Mutating a nanobody against a Paenibacillus CBS domain-containing protein

The target is a CBS domain-containing protein from Paenibacillus: MTTTAISTDLKLADLMRPAPIVYDHHTCRQALRLMFEHPESKCLVLCNPVDEPVGLLMSEMFFLKVSGRFGMDTFYKEPAMKLAHKAPLTVDITTAPHTVLAMAMDRHPMQQNDCIIVTDGGKLAGAVYVADLLALQ

The starting nanobody, numbered sequentially along the chain, is: DVQLQASGGGSVQAGGSLRLSCVASQNISRFWRLGWYRQVPGSQRERVALIQGSTPDYAGSVEGRFTISRDNAKNSIYLQMNNLKPEDSAVYYCRALFKRSYWGQGTQVTVSS

Folding the sequences together gives this model.
């Protein structure tokens, strides 16, 4: 019996979506503005000055944390990095999609739907969504 | 494959201005990020400016002095550099990101005191 499998011809580059970059000088206010200018993206990726990913902000959770009444007073002028997930799943662009899905589903339940950061030579290339990986099955 | 051709570098005294240009071989409206980086010998390329959609961002050392822009009709990206300082001397590279990075060949900027 041939099981349903992810096509060996499909690459991460075919699934990648743009992920806006946030740098260490960006405040939560600035990151919120960037998030609203990119409503198609589920995440923002925090990068160091040489564009290596160092964190992940899931847009919906980030918005909820910052947009509350005390959140704006507490976070608006604070660095966005303060709210970032520091160890997001990060994969090289050459990684097979089925391998990425397996890695994604192995994460802690609270993080299983987090975007997966894709790098090329250690530099941010894009993001892949778990829903898109699941749709290939 | 995308090719980028950078130009507009040169020598200028401190306080002067230069405008860098970068012409792409493909329609630049498709790229996720467009930017300018610079490098001095022995260092990594560092970000100077980028555009994500319509939002520009600048390194702190150039904020207020440099302006990144683009002209989609000419497939061109620009960096207007005003009030140049000797520490701005470097090779400047344009970059276009669509799934992977494409780099220009670089253009030298030299600022004398």
């Amino acid at each position: 019996m041939t099981t349903t499998a992810i096509s060996t011809d499909l690459k991460l580059a075919d699934l990648m979506r743009p992920a806006p970059i946030v740098y260490d000088h960006h405040t939560c206010r600035q990151a919120l503005r960037l998030m609203f200018e990119h409503p198609e993206s589920k995440c923002l990726v925090l990068c160091n000055p040489v564009d290596e990913p160092v964190g992940l902000l899931m847009s919906e959770m980030f918005f909820l944390k910052v947009s509350g009444r005390f959140g704006m007073d507490t976070f608006y002028k604070e660095p966005a990095m303060k709210l970032a997930h520091k160890a997001p799943l990060t994969v090289d662009i050459t990684t097979a999609p089925h391998t990425v899905l397996a890695m994604a589903m192995d994460r802690h339940p609270m993080q299983q739907n987090d975007c997966i950061i894709v790098t090329d030579g250690g530099k941010l290339a894009g993001a892949v969504y778990v829903a898109d990986l699941l749709a290939l099955q | 494959d995308v090719q980028l051709q950078a130009s507009g570098g040169g020598s200028v005294q401190a306080g002067g201005s230069l405008r860098l240009s970068c012409v792409a071989s493909q329609n630049i409206s498709r790229f996720w990020r467009l930017g300018w980086y610079r490098q001095v010998p022995g260092s990594q390329r560092e970000r100077v400016a980028l555009i994500q959609g319509s939002t520009p961002d600048y390194a702190g050392s150039v904020e207020g002095r440099f302006t990144i822009s683009r002209d989609n009709a000419k497939n061109s990206i620009y960096l207007q550099m005003n009030n140049l300082k000797p520490e701005d001397s470097a090779v400047y590279y344009c970059r276009a990101l669509f799934k992977r990075s494409y780099w220009g060949q670089g253009t030298q900027v030299t600022v004398s005191s």

All structures and binding effects described here are computed predictions, and none has been measured.

For R33→Y/R95→Y, the model expects binding to fall. In CDR1, tyrosine does what R33 did, hydrogen bonding to the backbone of target A19 and lying against I21. In CDR3, however, R95 formed a salt bridge with target D51, and the neutral tyrosine finds no lasting partner. The binder's K99 also leaves target M16. The lost charge pair is the likeliest cause, though the two mutations are not separated.

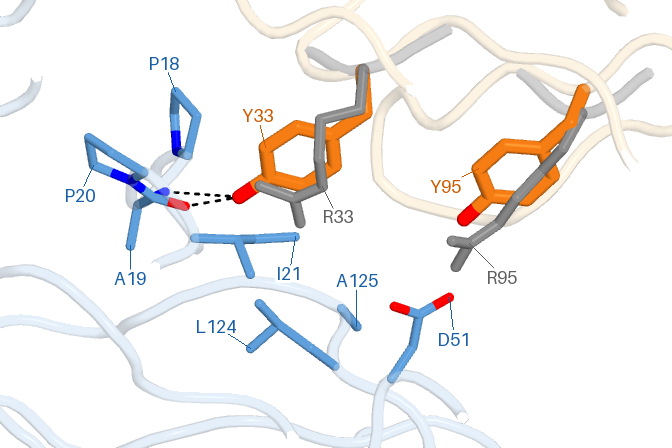
R33→Y/R95→Y near target A19, I21 and D51, with old side chains in gray, new ones in orange and target residues in blue. Here and below, any dashes link polar atoms that lie close in one sampled model; the text counts only contacts that most of the models share.

Against the parent, still the starting design, R33→M/G53→L likely wins on binding. M33 gives up the arginine's contacts with target A19 and I21, while in CDR2 leucine reaches target E37 and H38, where glycine only grazed the histidine. The binder also engages a target strand, with R95 bonding to the L124 backbone, L97 meeting A125 and W103 meeting K123. Either mutation could be responsible, and both go into the new parent.

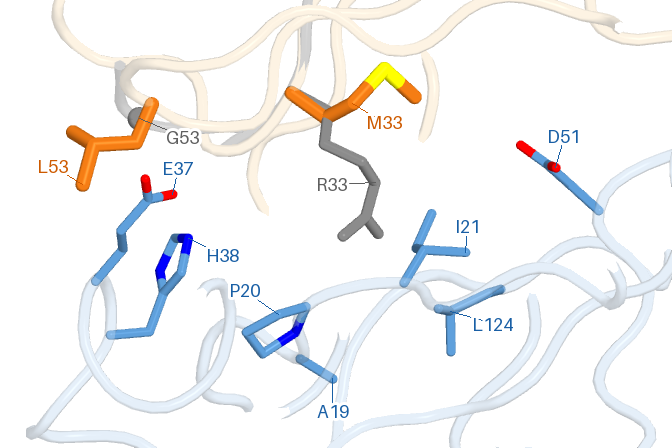
R33→M/G53→L with target A19, I21, E37 and H38.

Once R95→H is made, the binder is predicted to grip the target far more loosely than the parent does. Histidine is short and mostly uncharged, and it keeps neither the salt bridge to target D51 nor the bond to the L124 backbone. Binder R47 and W103 lose their contacts with target P49 and K123 as well. Position 95 appears to need a positive charge with some reach.

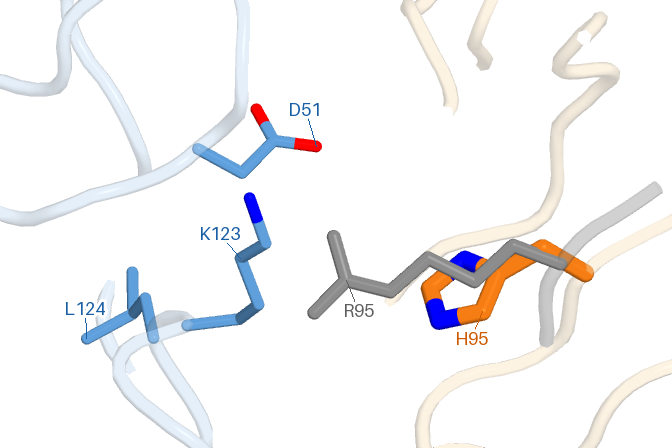
R95→H with target D51, K123 and L124.

The R95→K variant is thought to leave the binder better able to bind. Lysine keeps the salt bridge to target D51 but drops the bond to L124. Binder L97 and W103 come away from the target strand, while framework Q44 gains a hydrogen bond to target K123. The charge pair seems to matter more than the lost contacts, although why lysine should beat arginine is not obvious. K95 is carried forward.

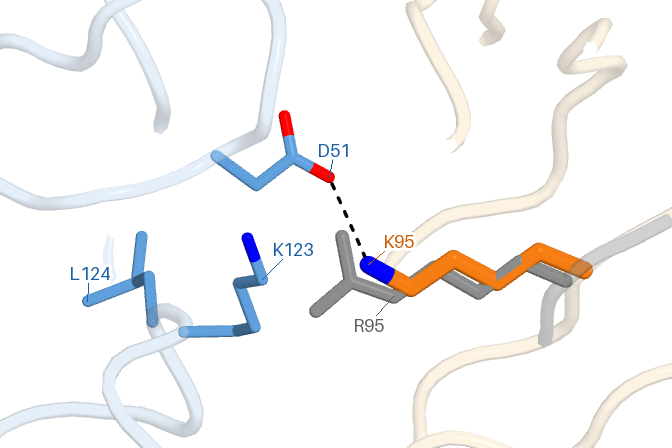
R95→K with target D51, K123 and L124.

With L53→F, predicted binding falls. Leucine lay against both target E37 and H38, whereas phenylalanine reaches only H38. A new salt bridge between binder R100 and target D120 does not compensate. A rigid aromatic ring may fit poorly at the end of this target helix.

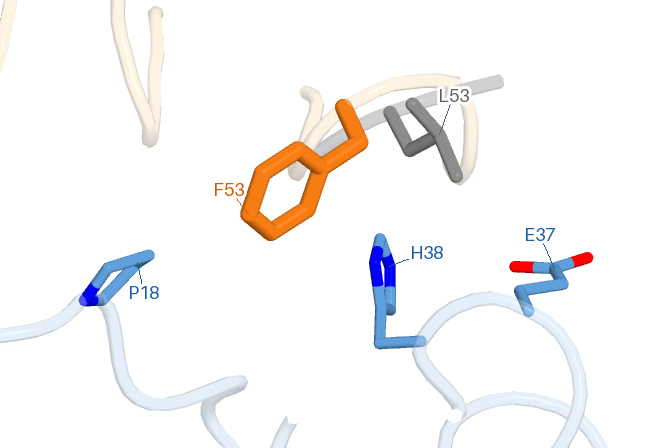
L53→F beside target E37 and H38.

S101→Q likely loses to the parent on binding. The CDR3 serine had no persistent contact, and the longer glutamine bonds to the backbone of target D120 and rests against K123. Binder L53 meanwhile slips off target E37. With more apparently gained than lost, the contacts do not really explain the outcome.

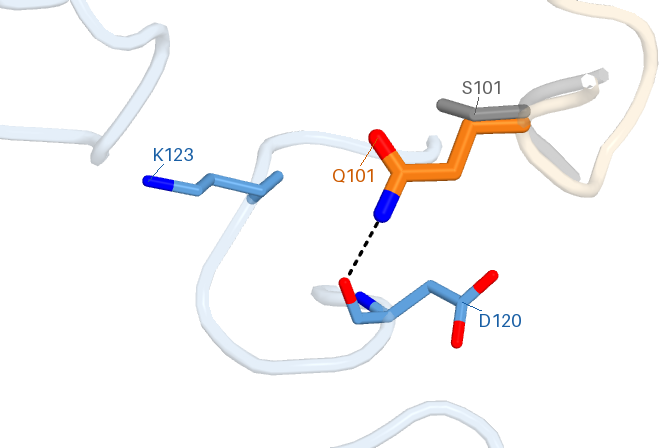
S101→Q beside target D120 and K123.

With L53→Y/L97→M in place, the modelled grip is looser than the parent's. Tyrosine, like phenylalanine, keeps target H38 and loses E37. In CDR3, methionine settles on target A125, which leucine only brushed. Binder W32 and K99 both leave target M16, however, and K99 loses its hydrogen bond to the A13 backbone. That disturbance may be the cost, but it cannot be assigned to one mutation.

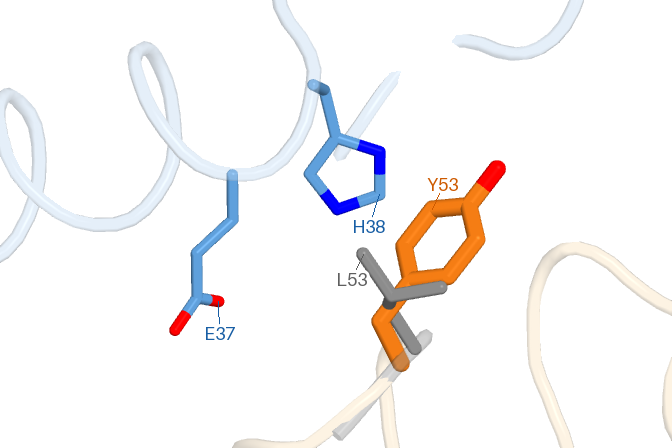
L53→Y beside target E37 and H38.

K99→D is thought to make the binder less able to bind. The CDR3 lysine lays its long chain against target A13 and M16 and donates a hydrogen bond to the A13 backbone. Aspartate is too short to do the first and lacks a side-chain donor for the second, so it only skims target M16 and I93. Binder W32 also shifts from target M16 and R17 to A19, suggesting that K99 helps hold the tryptophan in place.

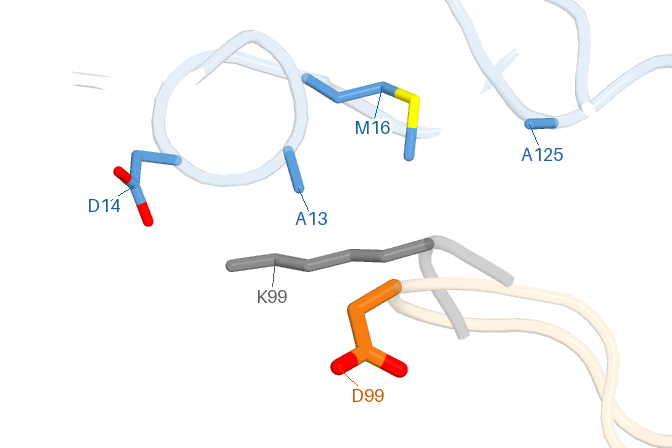
K99→D near target A13, D14 and M16.

For L50→S, the model expects binding to rise. This CDR2 leucine sat against target Y23, which the small, polar serine hardly reaches, and binder L53 loses target E37. No new contact accounts for the gain, though less bulk beside Y23 might let the surfaces settle more comfortably. S50 joins the parent.

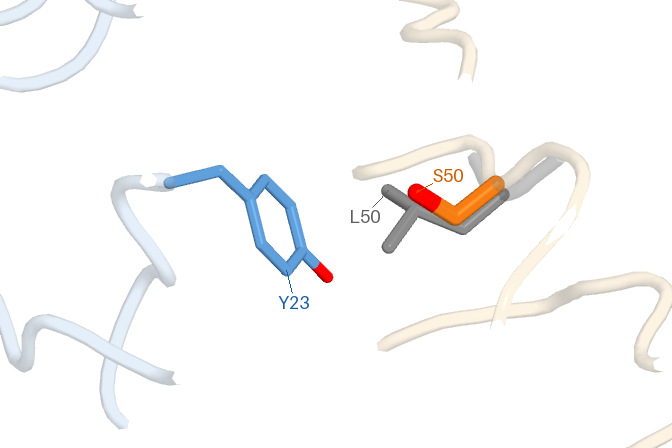
L50→S beside target Y23.

Set against this parent, L97→V/K99→T likely loses on binding. Valine gives up leucine's faint contact with target L124 and A125, and threonine loses A13 and only grazes M16. Binder W32 again slides from target M16 and R17 to A19. New contacts from binder Q52 to target L34 and from binder S54 to target E37 do not make up for it. The resemblance to K99→D points to the lysine, though valine may contribute.

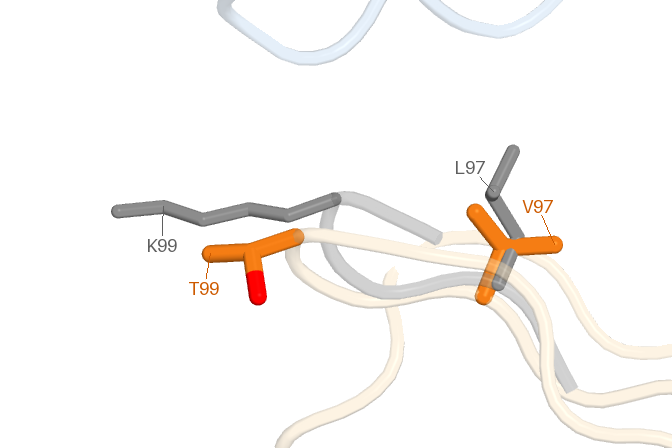
K99→T/L97→V, with the old binder laid onto the new pose and no target residue close enough to draw.

Once T55→Y/R100→Y is made, the binder is expected to hold the target about as tightly as the parent does. In CDR2, position 55 trades a hydrogen bond to target E37 for contact with the target's R33 and L34. In CDR3, R100 was only just within reach of target D120, and its replacement lies against target A13 and I93. The added aromatic surface may simply offset the lost bond. The parent is unchanged.

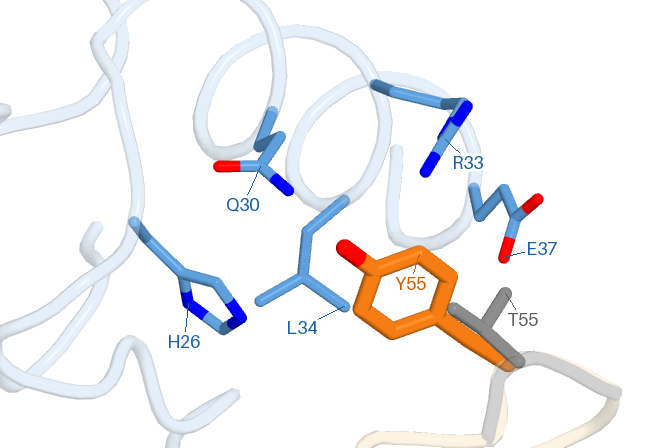
T55→Y with target R33, L34 and E37.

The L97→N variant is predicted to be less able to bind. Leucine made only glancing contact with target L124 and A125, and asparagine makes none that lasts. The larger changes lie elsewhere: binder W32 moves from target M16 and R17 to A19 and I21, and binder K99 loses its bond to the A13 backbone. L97 may therefore work indirectly, supporting the shape of CDR3.

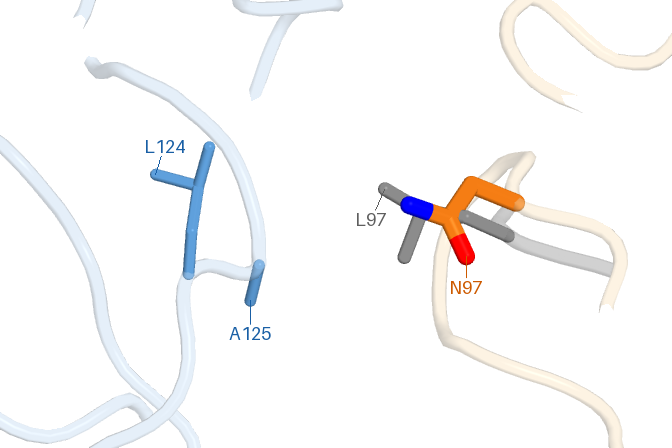
L97→N near target L124 and A125.

For Y58→S/K95→H, computed binding falls. Position 58 in CDR2 is at the fringe of target H25 with either side chain. Histidine at 95 once more forfeits the salt bridge to target D51, while binder M33 picks up target I21. Given the earlier result with histidine alone, the missing charge is the probable cause.

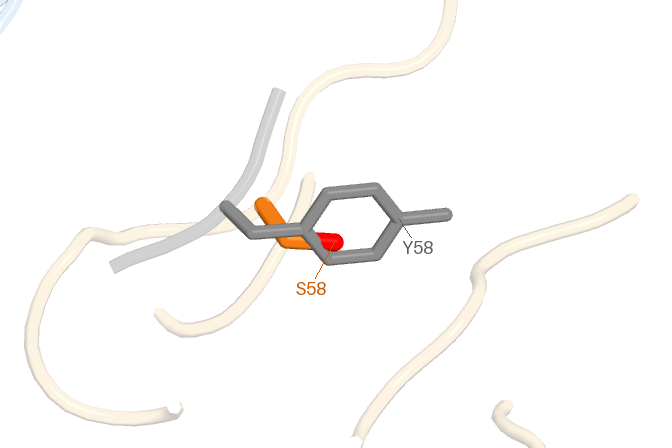
Y58→S, with no target residue close enough to draw.

Against the parent, S50→A/K95→N likely loses heavily on binding. Alanine drops serine's slight contact with target Y23, neutral asparagine loses D51, and binder D57 no longer bonds to target H25. Binder M33 meets target I21, and framework R47 bonds to Y23 and takes over the salt bridge to D51, without rescuing the variant. Alanine's share is unknown, but the charge seems to be needed at position 95 itself.

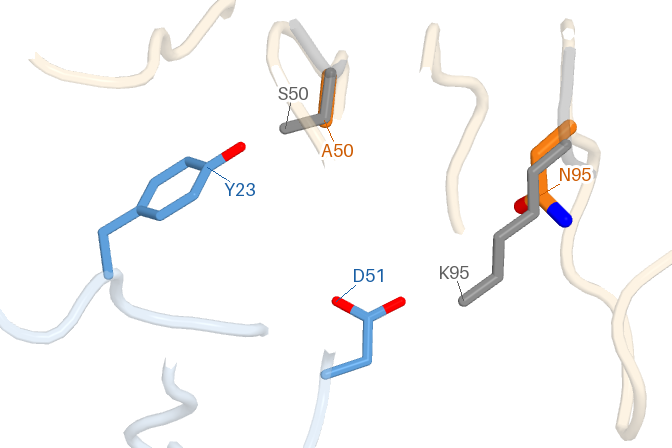
K95→N/S50→A with target D51 and Y23.

With L53→G, which restores the starting residue, the predicted grip is about the same as the parent's. Leucine by now touches only target H38. Glycine largely gives that up, while binder Q52 gains contact with target L34. The leucine thus seems to add little in this background, which hints that R33→M mattered in the earlier pair without proving it. The parent keeps L53.

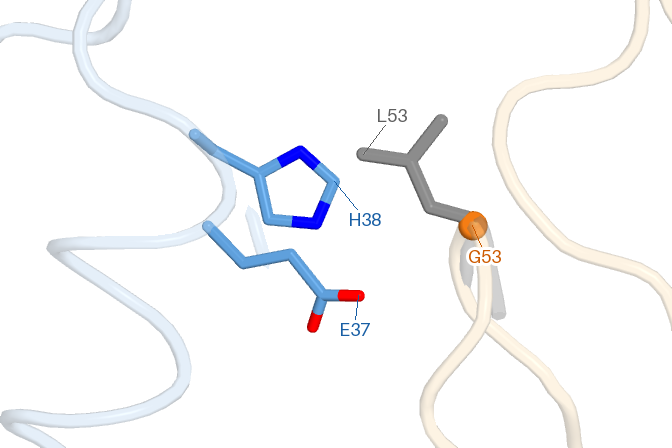
L53→G beside target E37 and H38.

K99→F is thought to leave the binder less able to bind. Phenylalanine still covers target M16, but loses both the contact with A13 and the hydrogen bond to its backbone, and binder W32 comes off M16. Hydrophobic bulk alone apparently cannot replace lysine's flexible chain and terminal donor.

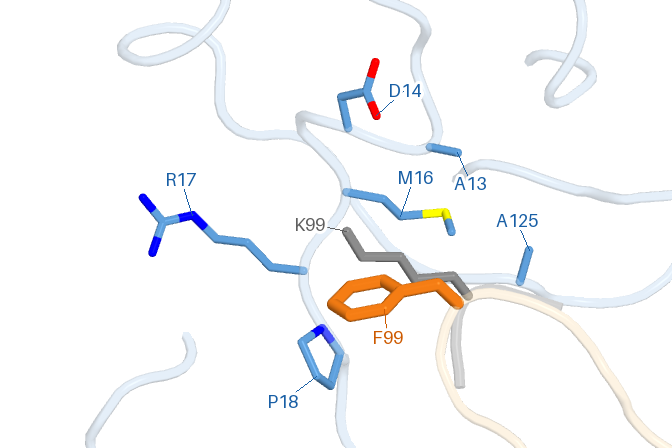
K99→F near target A13 and M16.

For Q52→L, the model expects binding to fall sharply. This CDR2 glutamine lies along target P20 and I21 and hydrogen bonds to the I21 backbone. Leucine keeps only P20, and a new bond from the backbone of binder Y58 to target H25 does not compensate. The loop's exposed backbone probably needs a polar partner, which leucine cannot provide.

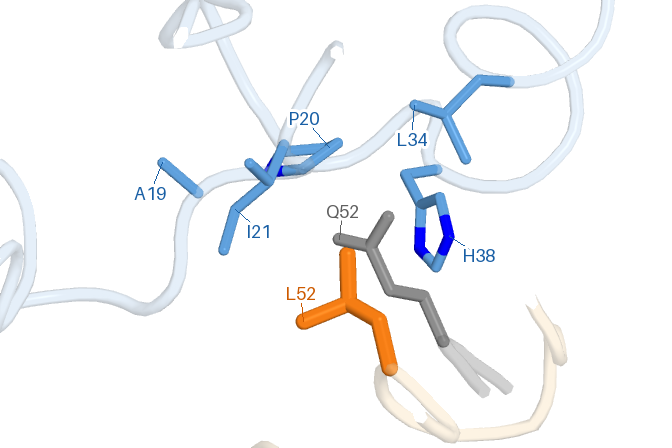
Q52→L beside target P20 and I21.

The best design carries R33→M/L50→S/G53→L/R95→K, has a confidently modelled interface and is predicted to bind far better than the start: DVQLQASGGGSVQAGGSLRLSCVASQNISRFWMLGWYRQVPGSQRERVASIQLSTPDYAGSVEGRFTISRDNAKNSIYLQMNNLKPEDSAVYYCKALFKRSYWGQGTQVTVSS

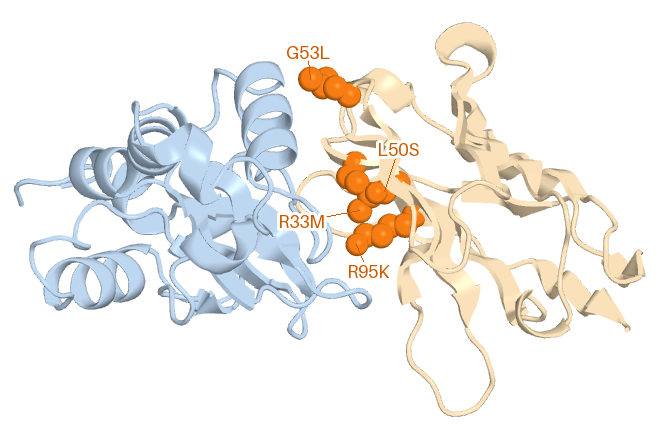
The final complex, with the target in pale blue, the binder in pale orange and the side chains that differ from the start as orange spheres.

For this target, the predictions favor a long, positive side chain at binder position 95 to pair with target D51, with lysine preferred to arginine. They favor glutamine at 52 to bond with the backbone of target I21, and lysine at 99 to span target A13 and M16. Leucine at 97 seems to support K99 and to help keep binder W32 over target M16, R17 and P18. Around these, the binder's Y37 meets target D51, Q44 meets V50 and K123, R47 meets Y23 and P49, T55 meets E37, and D57 meets H25 and H26. Of that group only T55 is varied, and its bond looks exchangeable.

The predictions also prefer serine to leucine at binder position 50, accept methionine at 33, and allow leucine or glycine at 53. They argue against neutral residues at 95, leucine at 52, aromatic rings at 53, glutamine at 101, and short or aromatic replacements at 99. In these models, extra contacts at the edge do not repay losing the hold on target D51, I21 or A13.